# Nanobody substitutions against a YigZ family protein

The target is a YigZ family protein from an Acholeplasmataceae bacterium: MYTIKNAVVTEQIINKSRFITYLFPVATEDEAKAKLEEIRIKHADATHNCYCYIVGDTANIMKFSDDGEPSGTAGVVIYNCLEKNNLTNVLAIVTRYFGGIKLGAGGLVRAYSSSTAMAVEAAEISEIIHYAKVKITCDYSNLGLVEKHLSEYEIVNKTFSQKVEIEFIIPEPLVEDLKAKLIDYTKDSILFEILEIFNSI

The starting nanobody, numbered sequentially along its chain: QVQLAETGGGLVQPGGARTLSCAASESILRILAMGWYRQAPGKPRELVAEISNSGSIHYGDSLKGRFTISRDNAANTVNLQMNNLAPEDTALYYCNAIKWLGRDYQDYWGQGTQVTVSS

Predicted structure:
Amino acid sequence: MYTIKNAVVTEQIINKSRFITYLFPVATEDEAKAKLEEIRIKHADATHNCYCYIVGDTANIMKFSDDGEPSGTAGVVIYNCLEKNNLTNVLAIVTRYFGGIKLGAGGLVRAYSSSTAMAVEAAEISEIIHYAKVKITCDYSNLGLVEKHLSEYEIVNKTFSQKVEIEFIIPEPLVEDLKAKLIDYTKDSILFEILEIFNSI
Amino acid sequence: QVQLAETGGGLVQPGGARTLSCAASESILRILAMGWYRQAPGKPRELVAEISNSGSIHYGDSLKGRFTISRDNAANTVNLQMNNLAPEDTALYYCNAIKWLGRDYQDYWGQGTQVTVSS
């Protein structure tokens, strides 16, 4: 999944209609709704404020609207463009000022598609990377070996009691390989716990 | 994947009438919209008429009520009745269909049929 780093505004004119496209990075559905309301107020006199937002690391929260355009000609078109680019944590708004020339359903699909694509092309896109906070519990005899294999990672806590507990941050795709290595080298004498999974956006 | 076959073009005298027909290779109820565009030499392609799968109709601005679009769902055809033709209507007329394929739309175009209004 990918997201955008910065807000984008683009514009084009198609058959005298003015299409203004906003892309906003948003972290939550409430944030998307608040930004949408801000743009609706700014463009209260526009003919249509069509939109789509997608939120969540798995793009699991989504909503779109045609905002008075014919059904299936705007909101879903915006959504399809965002989904095709594997985008999440984004709000897209395409504001239309009608210019006096009717576009038809085909013309609207083309206009909302190209308007959204133009804004996506202007955006700085970054990959969403997942991280794990992991705790290793080991005997003191294994401490040197464990620490050697953690040298590339950020250590966030160490606790020295009857056993050693080390908390660290690792990219999630690397977790299973590290776990397998440490279990093999310590003869399965460590406790390996994933405490949290998060992203670094 | 949608094939479009235009018929009905040809030479017409000023004030005359013509009907263009476009046959689609699949049910037109599954196509978002079908219609007609035209392109005169040296000009951009322009919308003539369009009918959606819901039955909504749109006409290009230059037609002044002289043209009528209709569809025949059983025959999978979209028809353009052109009346009171003038030399300015001389163009290559293209059938168009627009359809969703998953997350992408696809435009389908016929090869075009020439309408020539003699002066």

All structures and outcomes here come from prediction, and none from measurement.

## Ser52Asp + Arg103Asn + Asp104Glu + Asp107Leu

With these substitutions, the binder is predicted to bind much less strongly than the starting design. No reliable complex emerges. Originally, CDR3 residue Arg103 rests against target Asn80 and Glu83, while Asp104 and Asp107 form salt bridges with target Lys84 and Arg110. Glutamate keeps its charge but leucine cannot, so losing the Arg110 pairing is one plausible cause.

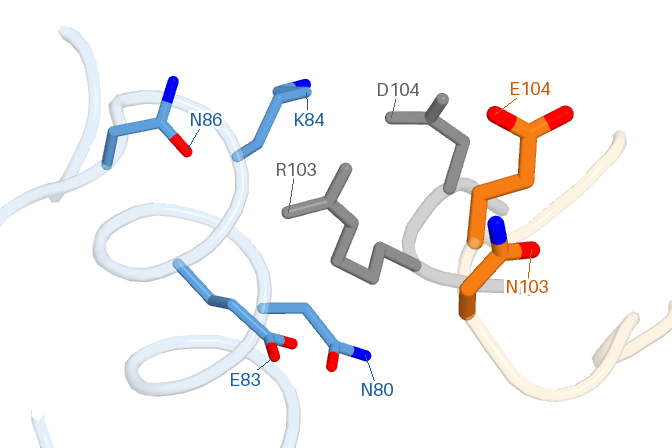
Arg103Asn and Asp104Glu on the earlier pose near target Asn80, Glu83 and Lys84, with old side chains gray, new ones orange and target residues blue. Here and below, any dashes link polar atoms that lie close in one sampled model; a bond that most other predictions lack is treated as absent in the text.

## Glu50Met + His58Tyr + Trp100Glu + Arg103His

The modelled interaction of this variant loses much of the starting design's strength. Its placement is uncertain. In CDR2, Glu50 normally hydrogen-bonds to the backbone of target Ala105 and Gly106, which methionine cannot reproduce. In CDR3, Trp100Glu puts a charge where a ring covers target Val77, Asn80 and Val109. Either could be costly.

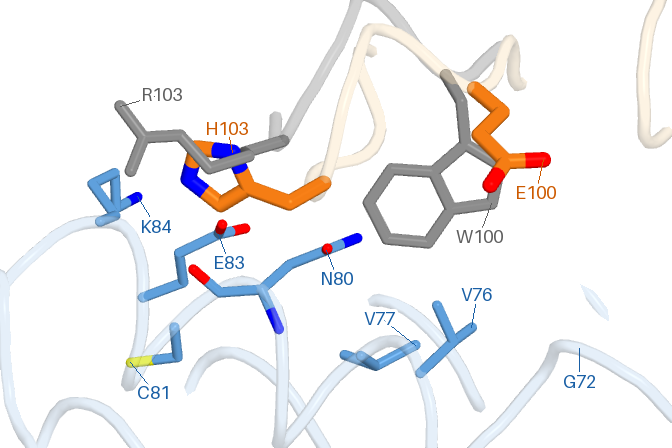
Trp100Glu and Arg103His on the earlier pose, near target Val77, Asn80 and Glu83.

## Glu50Gln + Ile98Phe + Gly102Tyr + Arg103Tyr

In the model, this combination appears to impair binding severely. It yields no dependable docking. Target Ala105 and Gly106 begin a helix, where exposed backbone NH groups typically favor a negative charge, and Glu50Gln removes that charge. A phenylalanine at CDR3 position 98 may also crowd target Gly106 and Val109, which isoleucine contacts.

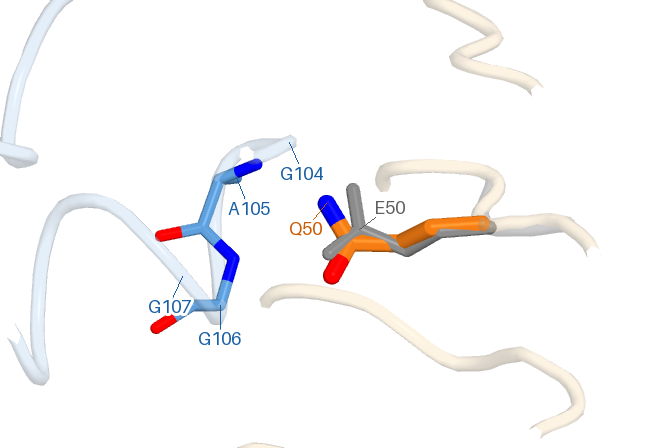
Glu50Gln on the earlier pose, beside target Gly104, Ala105 and Gly106.

## Leu32Pro + His58Phe + Arg103His + Tyr105Pro

Engineered into the starting design, these substitutions greatly loosen predicted binding. The model cannot settle on a complex. In the original binder, CDR1 residue Leu32 grazes target Val109, and CDR3 residue Tyr105 lies against target Val109, Arg110 and Ser113. Two new prolines could reshape these loops, but no single substitution can be blamed.

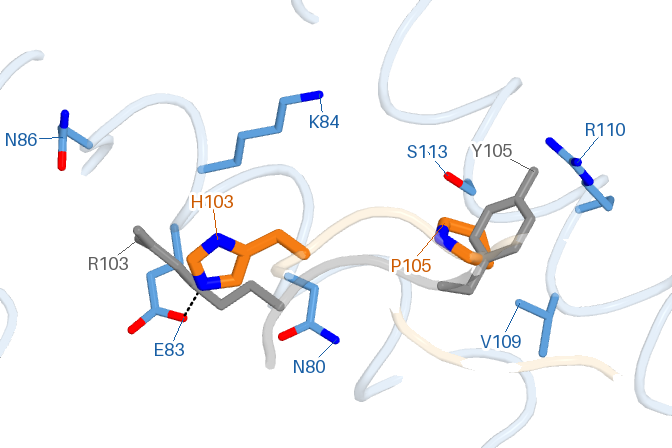
Arg103His and Tyr105Pro, with target Asn80, Glu83, Val109 and Arg110.

## Glu50Tyr + Ser52Phe + Arg103Tyr + Asp107Ser

This set likely makes a far looser binder than the starting design, according to the prediction. No trustworthy binding geometry results. Both the Glu50 carboxylate at the target's helix tip and the Asp107 carboxylate paired with target Arg110 disappear. Two new aromatic rings may also overfill the space around CDR2.

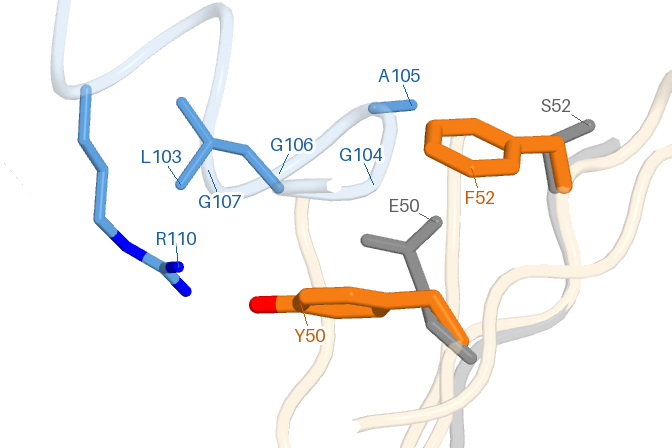
Glu50Tyr and Ser52Phe on the earlier pose, near target Gly104, Ala105 and Gly106.

## Ala33Ile + His58Phe + Ile98Leu + Arg103Tyr

By the model's reckoning, this variant is a stronger binder than the starting design. It becomes the current lead, carrying all four substitutions forward.

In CDR1, Ile33 sits against target Ala105, which alanine scarcely reaches. In CDR2, Phe58 retains histidine's contact with target Gly104 and adds Lys102. Leu98 keeps target Gly106 and Val109, whereas Tyr103 gives up arginine's contacts and only brushes target Lys84. Binder Tyr105 trades target Arg110 for Val77 and a hydrogen bond to Asn80, while binder Trp100 loses both valine contacts. Fuller nonpolar packing around the target's helix tip may explain the gain, though no substitution is isolated.

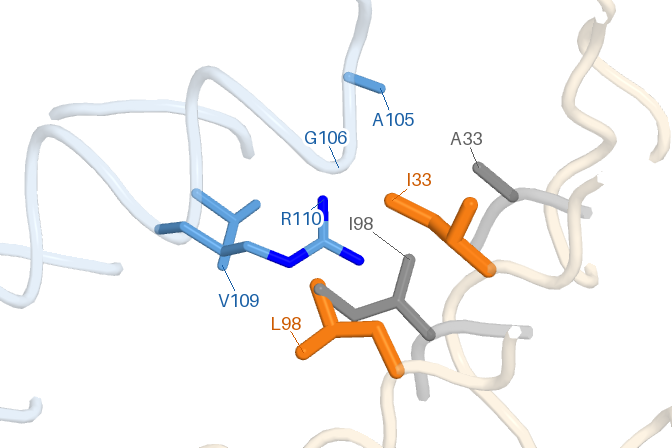
Ile98Leu and Ala33Ile, with target Ala105, Gly106 and Val109.

## Leu32Tyr + Tyr103Leu + Asp104Ser + Tyr105Trp

Edited this way, the binder is expected to bind about as strongly as the current lead, which stays in place. Binder Tyr32 makes glancing contacts with target Gly72, Thr73, Ala105 and Val109. Ser104 gives up the salt bridge to target Lys84, and Trp105 keeps target Val109 but loses Val77 and the Asn80 hydrogen bond. These polar links may be dispensable, or other changes may offset their loss.

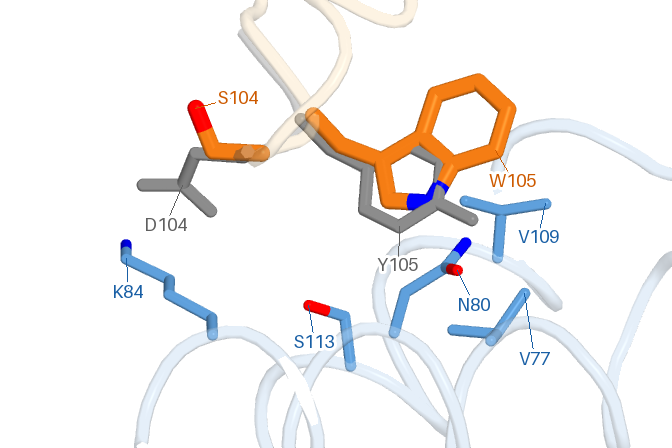
Tyr105Trp and Asp104Ser, with target Val77, Asn80, Lys84 and Val109.

## Leu32Tyr + Ile57Leu

This variant's computed interaction gains strength over the current lead. Both substitutions are carried forward. Where Leu32 only skims target Val109, Tyr32 hydrogen-bonds to the backbone of target Gly72. Framework residue Asp61 also gains a salt bridge to target Lys102. CDR2 position 57 has no consistent contact before or after, so tyrosine's reach and hydroxyl offer the more direct explanation, although an indirect effect of Leu57 remains possible.

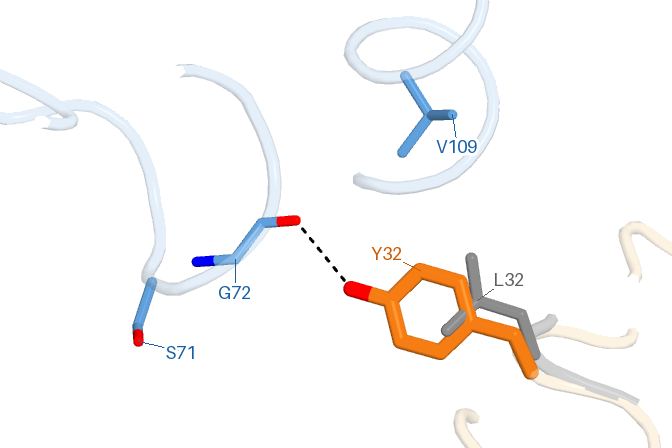
Leu32Tyr, with target Ser71, Gly72 and Val109.

## Trp100Tyr + Tyr103His

As modelled, this pair appears to impair binding sharply, and it is not kept. In the current lead, Trp100 again covers target Val77, Asn80 and Val109, and Tyr103 now lies along target Asn80, Glu83 and Lys84. The replacements keep only faint contacts, Tyr100 with Asn80 and His103 with Lys84. The smaller side chains probably cover too little of this helical surface.

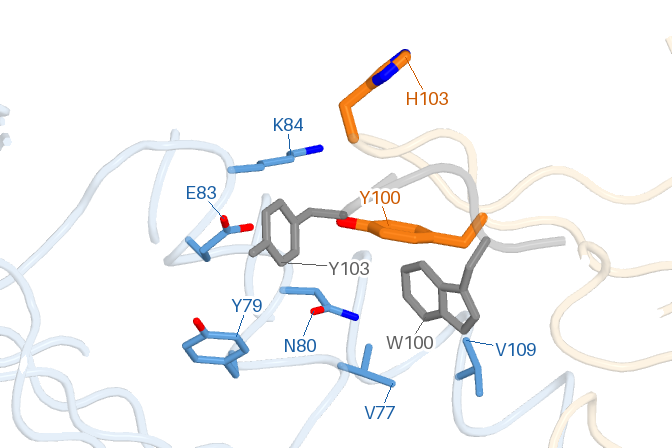
Trp100Tyr and Tyr103His, with target Val77, Asn80, Glu83 and Lys84.

## Asn96Tyr + Tyr105Trp

Introduced into the current lead, these substitutions markedly loosen predicted binding. In CDR3, Asn96 hydrogen-bonds to target Arg110, whereas Tyr96 leans on target Gly106 instead. Trp105 retains target Val109 but drops tyrosine's contacts with Arg110 and Ser113. Since Trp105 appears earlier in a variant that holds level, suspicion falls more on Asn96Tyr, or on the combined retreat from Arg110.

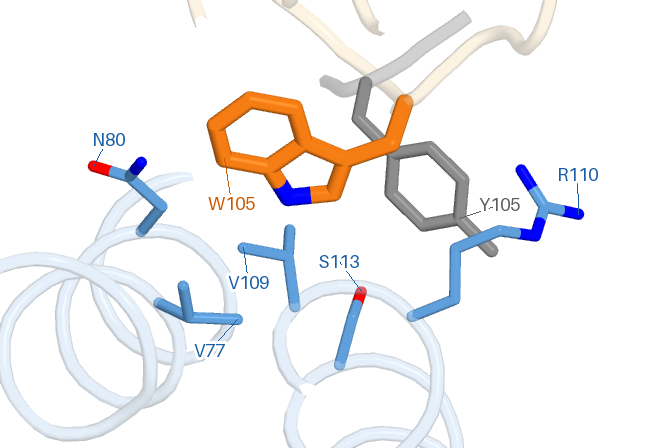
Tyr105Trp, with target Val109, Arg110 and Ser113.

## Tyr32Phe + Leu98Ala

This pair likely makes a much looser binder than the current lead in the prediction. The variant has no convincing placement. Phe32 lacks the hydroxyl that can bond to target Gly72, and Ala98 removes most of a side chain contacting target Gly106, Val109 and Arg110. Earlier designs dock without the Gly72 bond, so a cavity at binder position 98 may matter more.

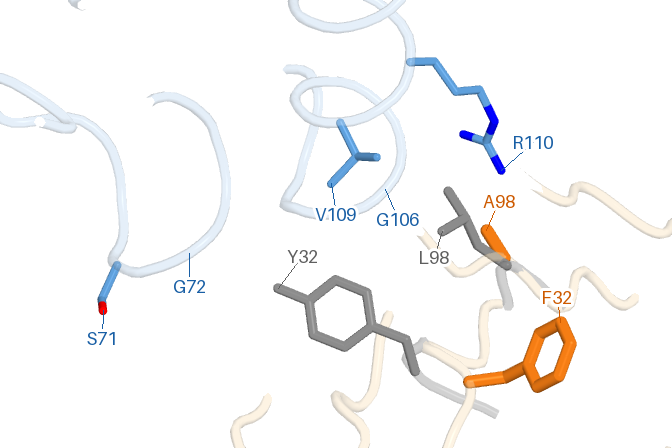
Tyr32Phe and Leu98Ala on the earlier pose, near target Gly72, Gly106 and Val109.

## Glu50His + Phe58Val + Tyr103Phe + Asp104Phe

The model rates this variant a far weaker binder than the current lead. It finds no well-defined complex. His50 removes the carboxylate at target Ala105 and Gly106, Val58 shortens the side chain lying against target Lys102 and Gly104, and Phe104 cannot form the salt bridge to target Lys84. That bridge is lost earlier without a net penalty, which points tentatively to the CDR2 substitutions.

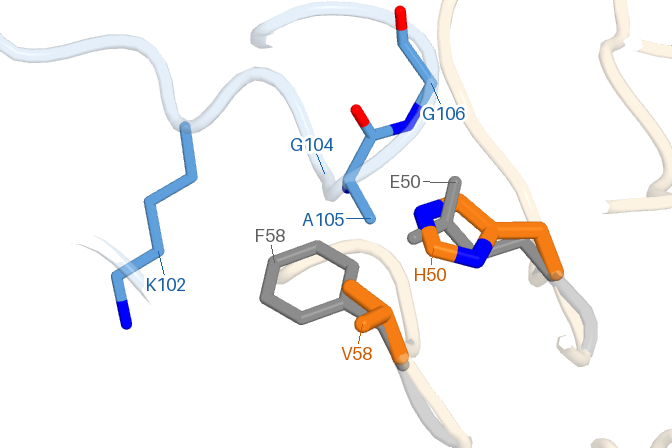
Glu50His and Phe58Val on the earlier pose, near target Lys102, Gly104 and Ala105.

## Ser52Thr + Tyr105Pro

With these two substitutions, the binder is predicted to bind more strongly than the current lead. Both are carried forward. In CDR2, Thr52 lightly meets target Ala105, where serine has no consistent contact. Pro105 keeps target Val109 and Ser113 but gives up Arg110. The contacts alone do not explain the gain, though proline may stiffen CDR3 in a useful shape. Its presence in an earlier, much weaker variant evidently does not rule it out.

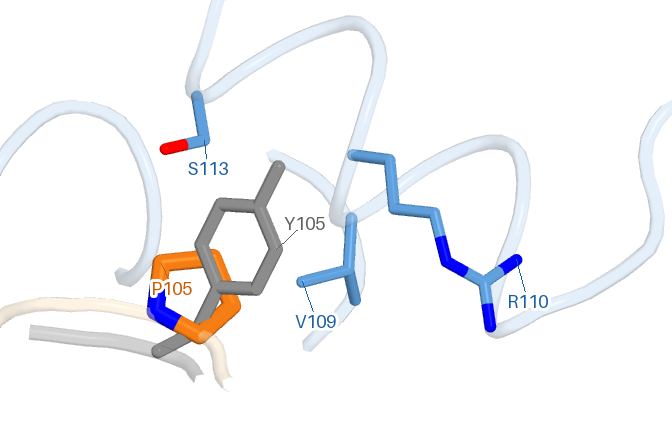
Tyr105Pro, with target Val109, Arg110 and Ser113.

## Glu50Tyr + Leu98Trp

The predicted interaction of this variant loses a great deal of strength against the current lead. Its position on the target is unresolved. Glu50 and Leu98 both meet target Gly106, one through a backbone hydrogen bond and the other through packing. Two large rings plausibly crowd this spot while removing the charge that suits it.

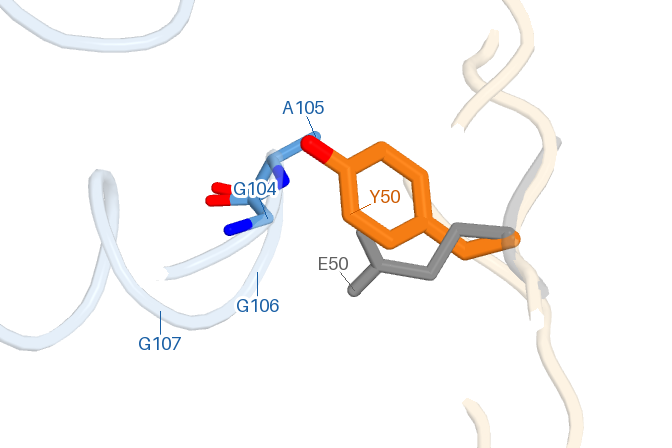
Glu50Tyr on the earlier pose, beside target Gly104, Ala105 and Gly106.

## Gly55Asp + Gln106Val

In the model, these substitutions appear to leave binding essentially unaffected, and the current lead stands. Neither CDR2 position 55 nor CDR3 position 106 makes a persistent target contact before or after, which probably explains the indifference.

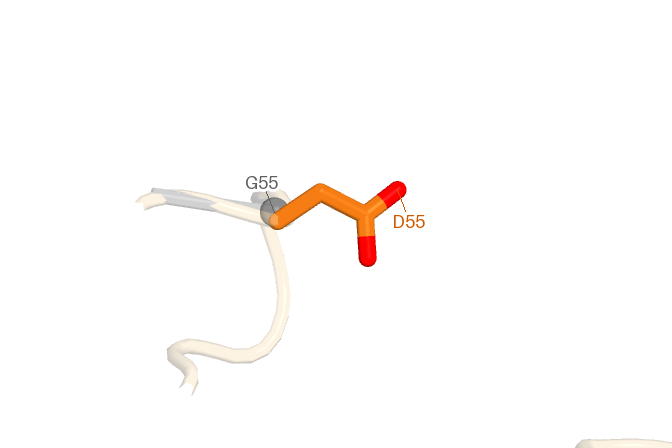
Gly55Asp, with no target residue close enough to be drawn.

## The resulting design

The best design carries Leu32Tyr + Ala33Ile + Ser52Thr + Ile57Leu + His58Phe + Ile98Leu + Arg103Tyr + Tyr105Pro. It is predicted to bind far better than the starting design, with a confidently modelled interface.

Its sequence is: QVQLAETGGGLVQPGGARTLSCAASESILRIYIMGWYRQAPGKPRELVAEITNSGSLFYGDSLKGRFTISRDNAANTVNLQMNNLAPEDTALYYCNALKWLGYDPQDYWGQGTQVTVSS

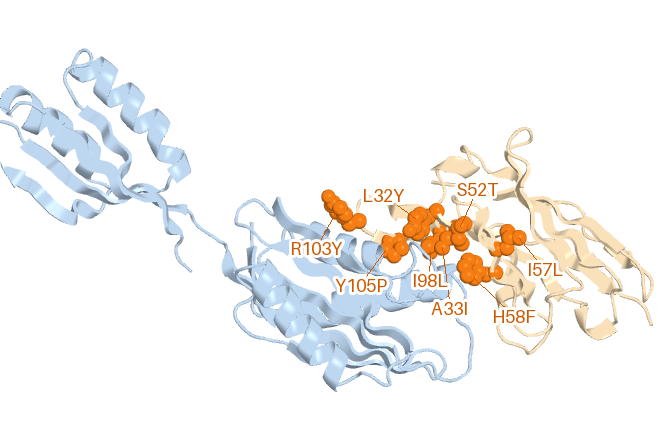
The final complex, with the target pale blue, the binder pale orange and side chains that differ from the start as orange spheres.

## What the target asks of a binder

At the helix tip formed by target Ala105 and Gly106, the predictions favor a carboxylate at binder position 50, surrounded by nonpolar Ile33, Phe58 and Leu98. Target Arg110 suits polar partners, namely binder Asn96, Asp107 and framework Tyr37.

Along target Val77, Asn80, Glu83 and Lys84, the favored cover is the broad rings of binder Trp100 and Tyr103. Compact Pro105 fits against target Val109 and Ser113, and Tyr32 reaches the backbone of target Gly72. Binder Asp104 complements target Lys84 but seems less essential.

The predictions disfavor replacing binder Glu50, making position 98 aromatic or very small, shrinking Trp100, and removing the polar partners of target Arg110. Every such variant is computed to bind much worse, but each carries several substitutions, so the individual preferences remain inferences.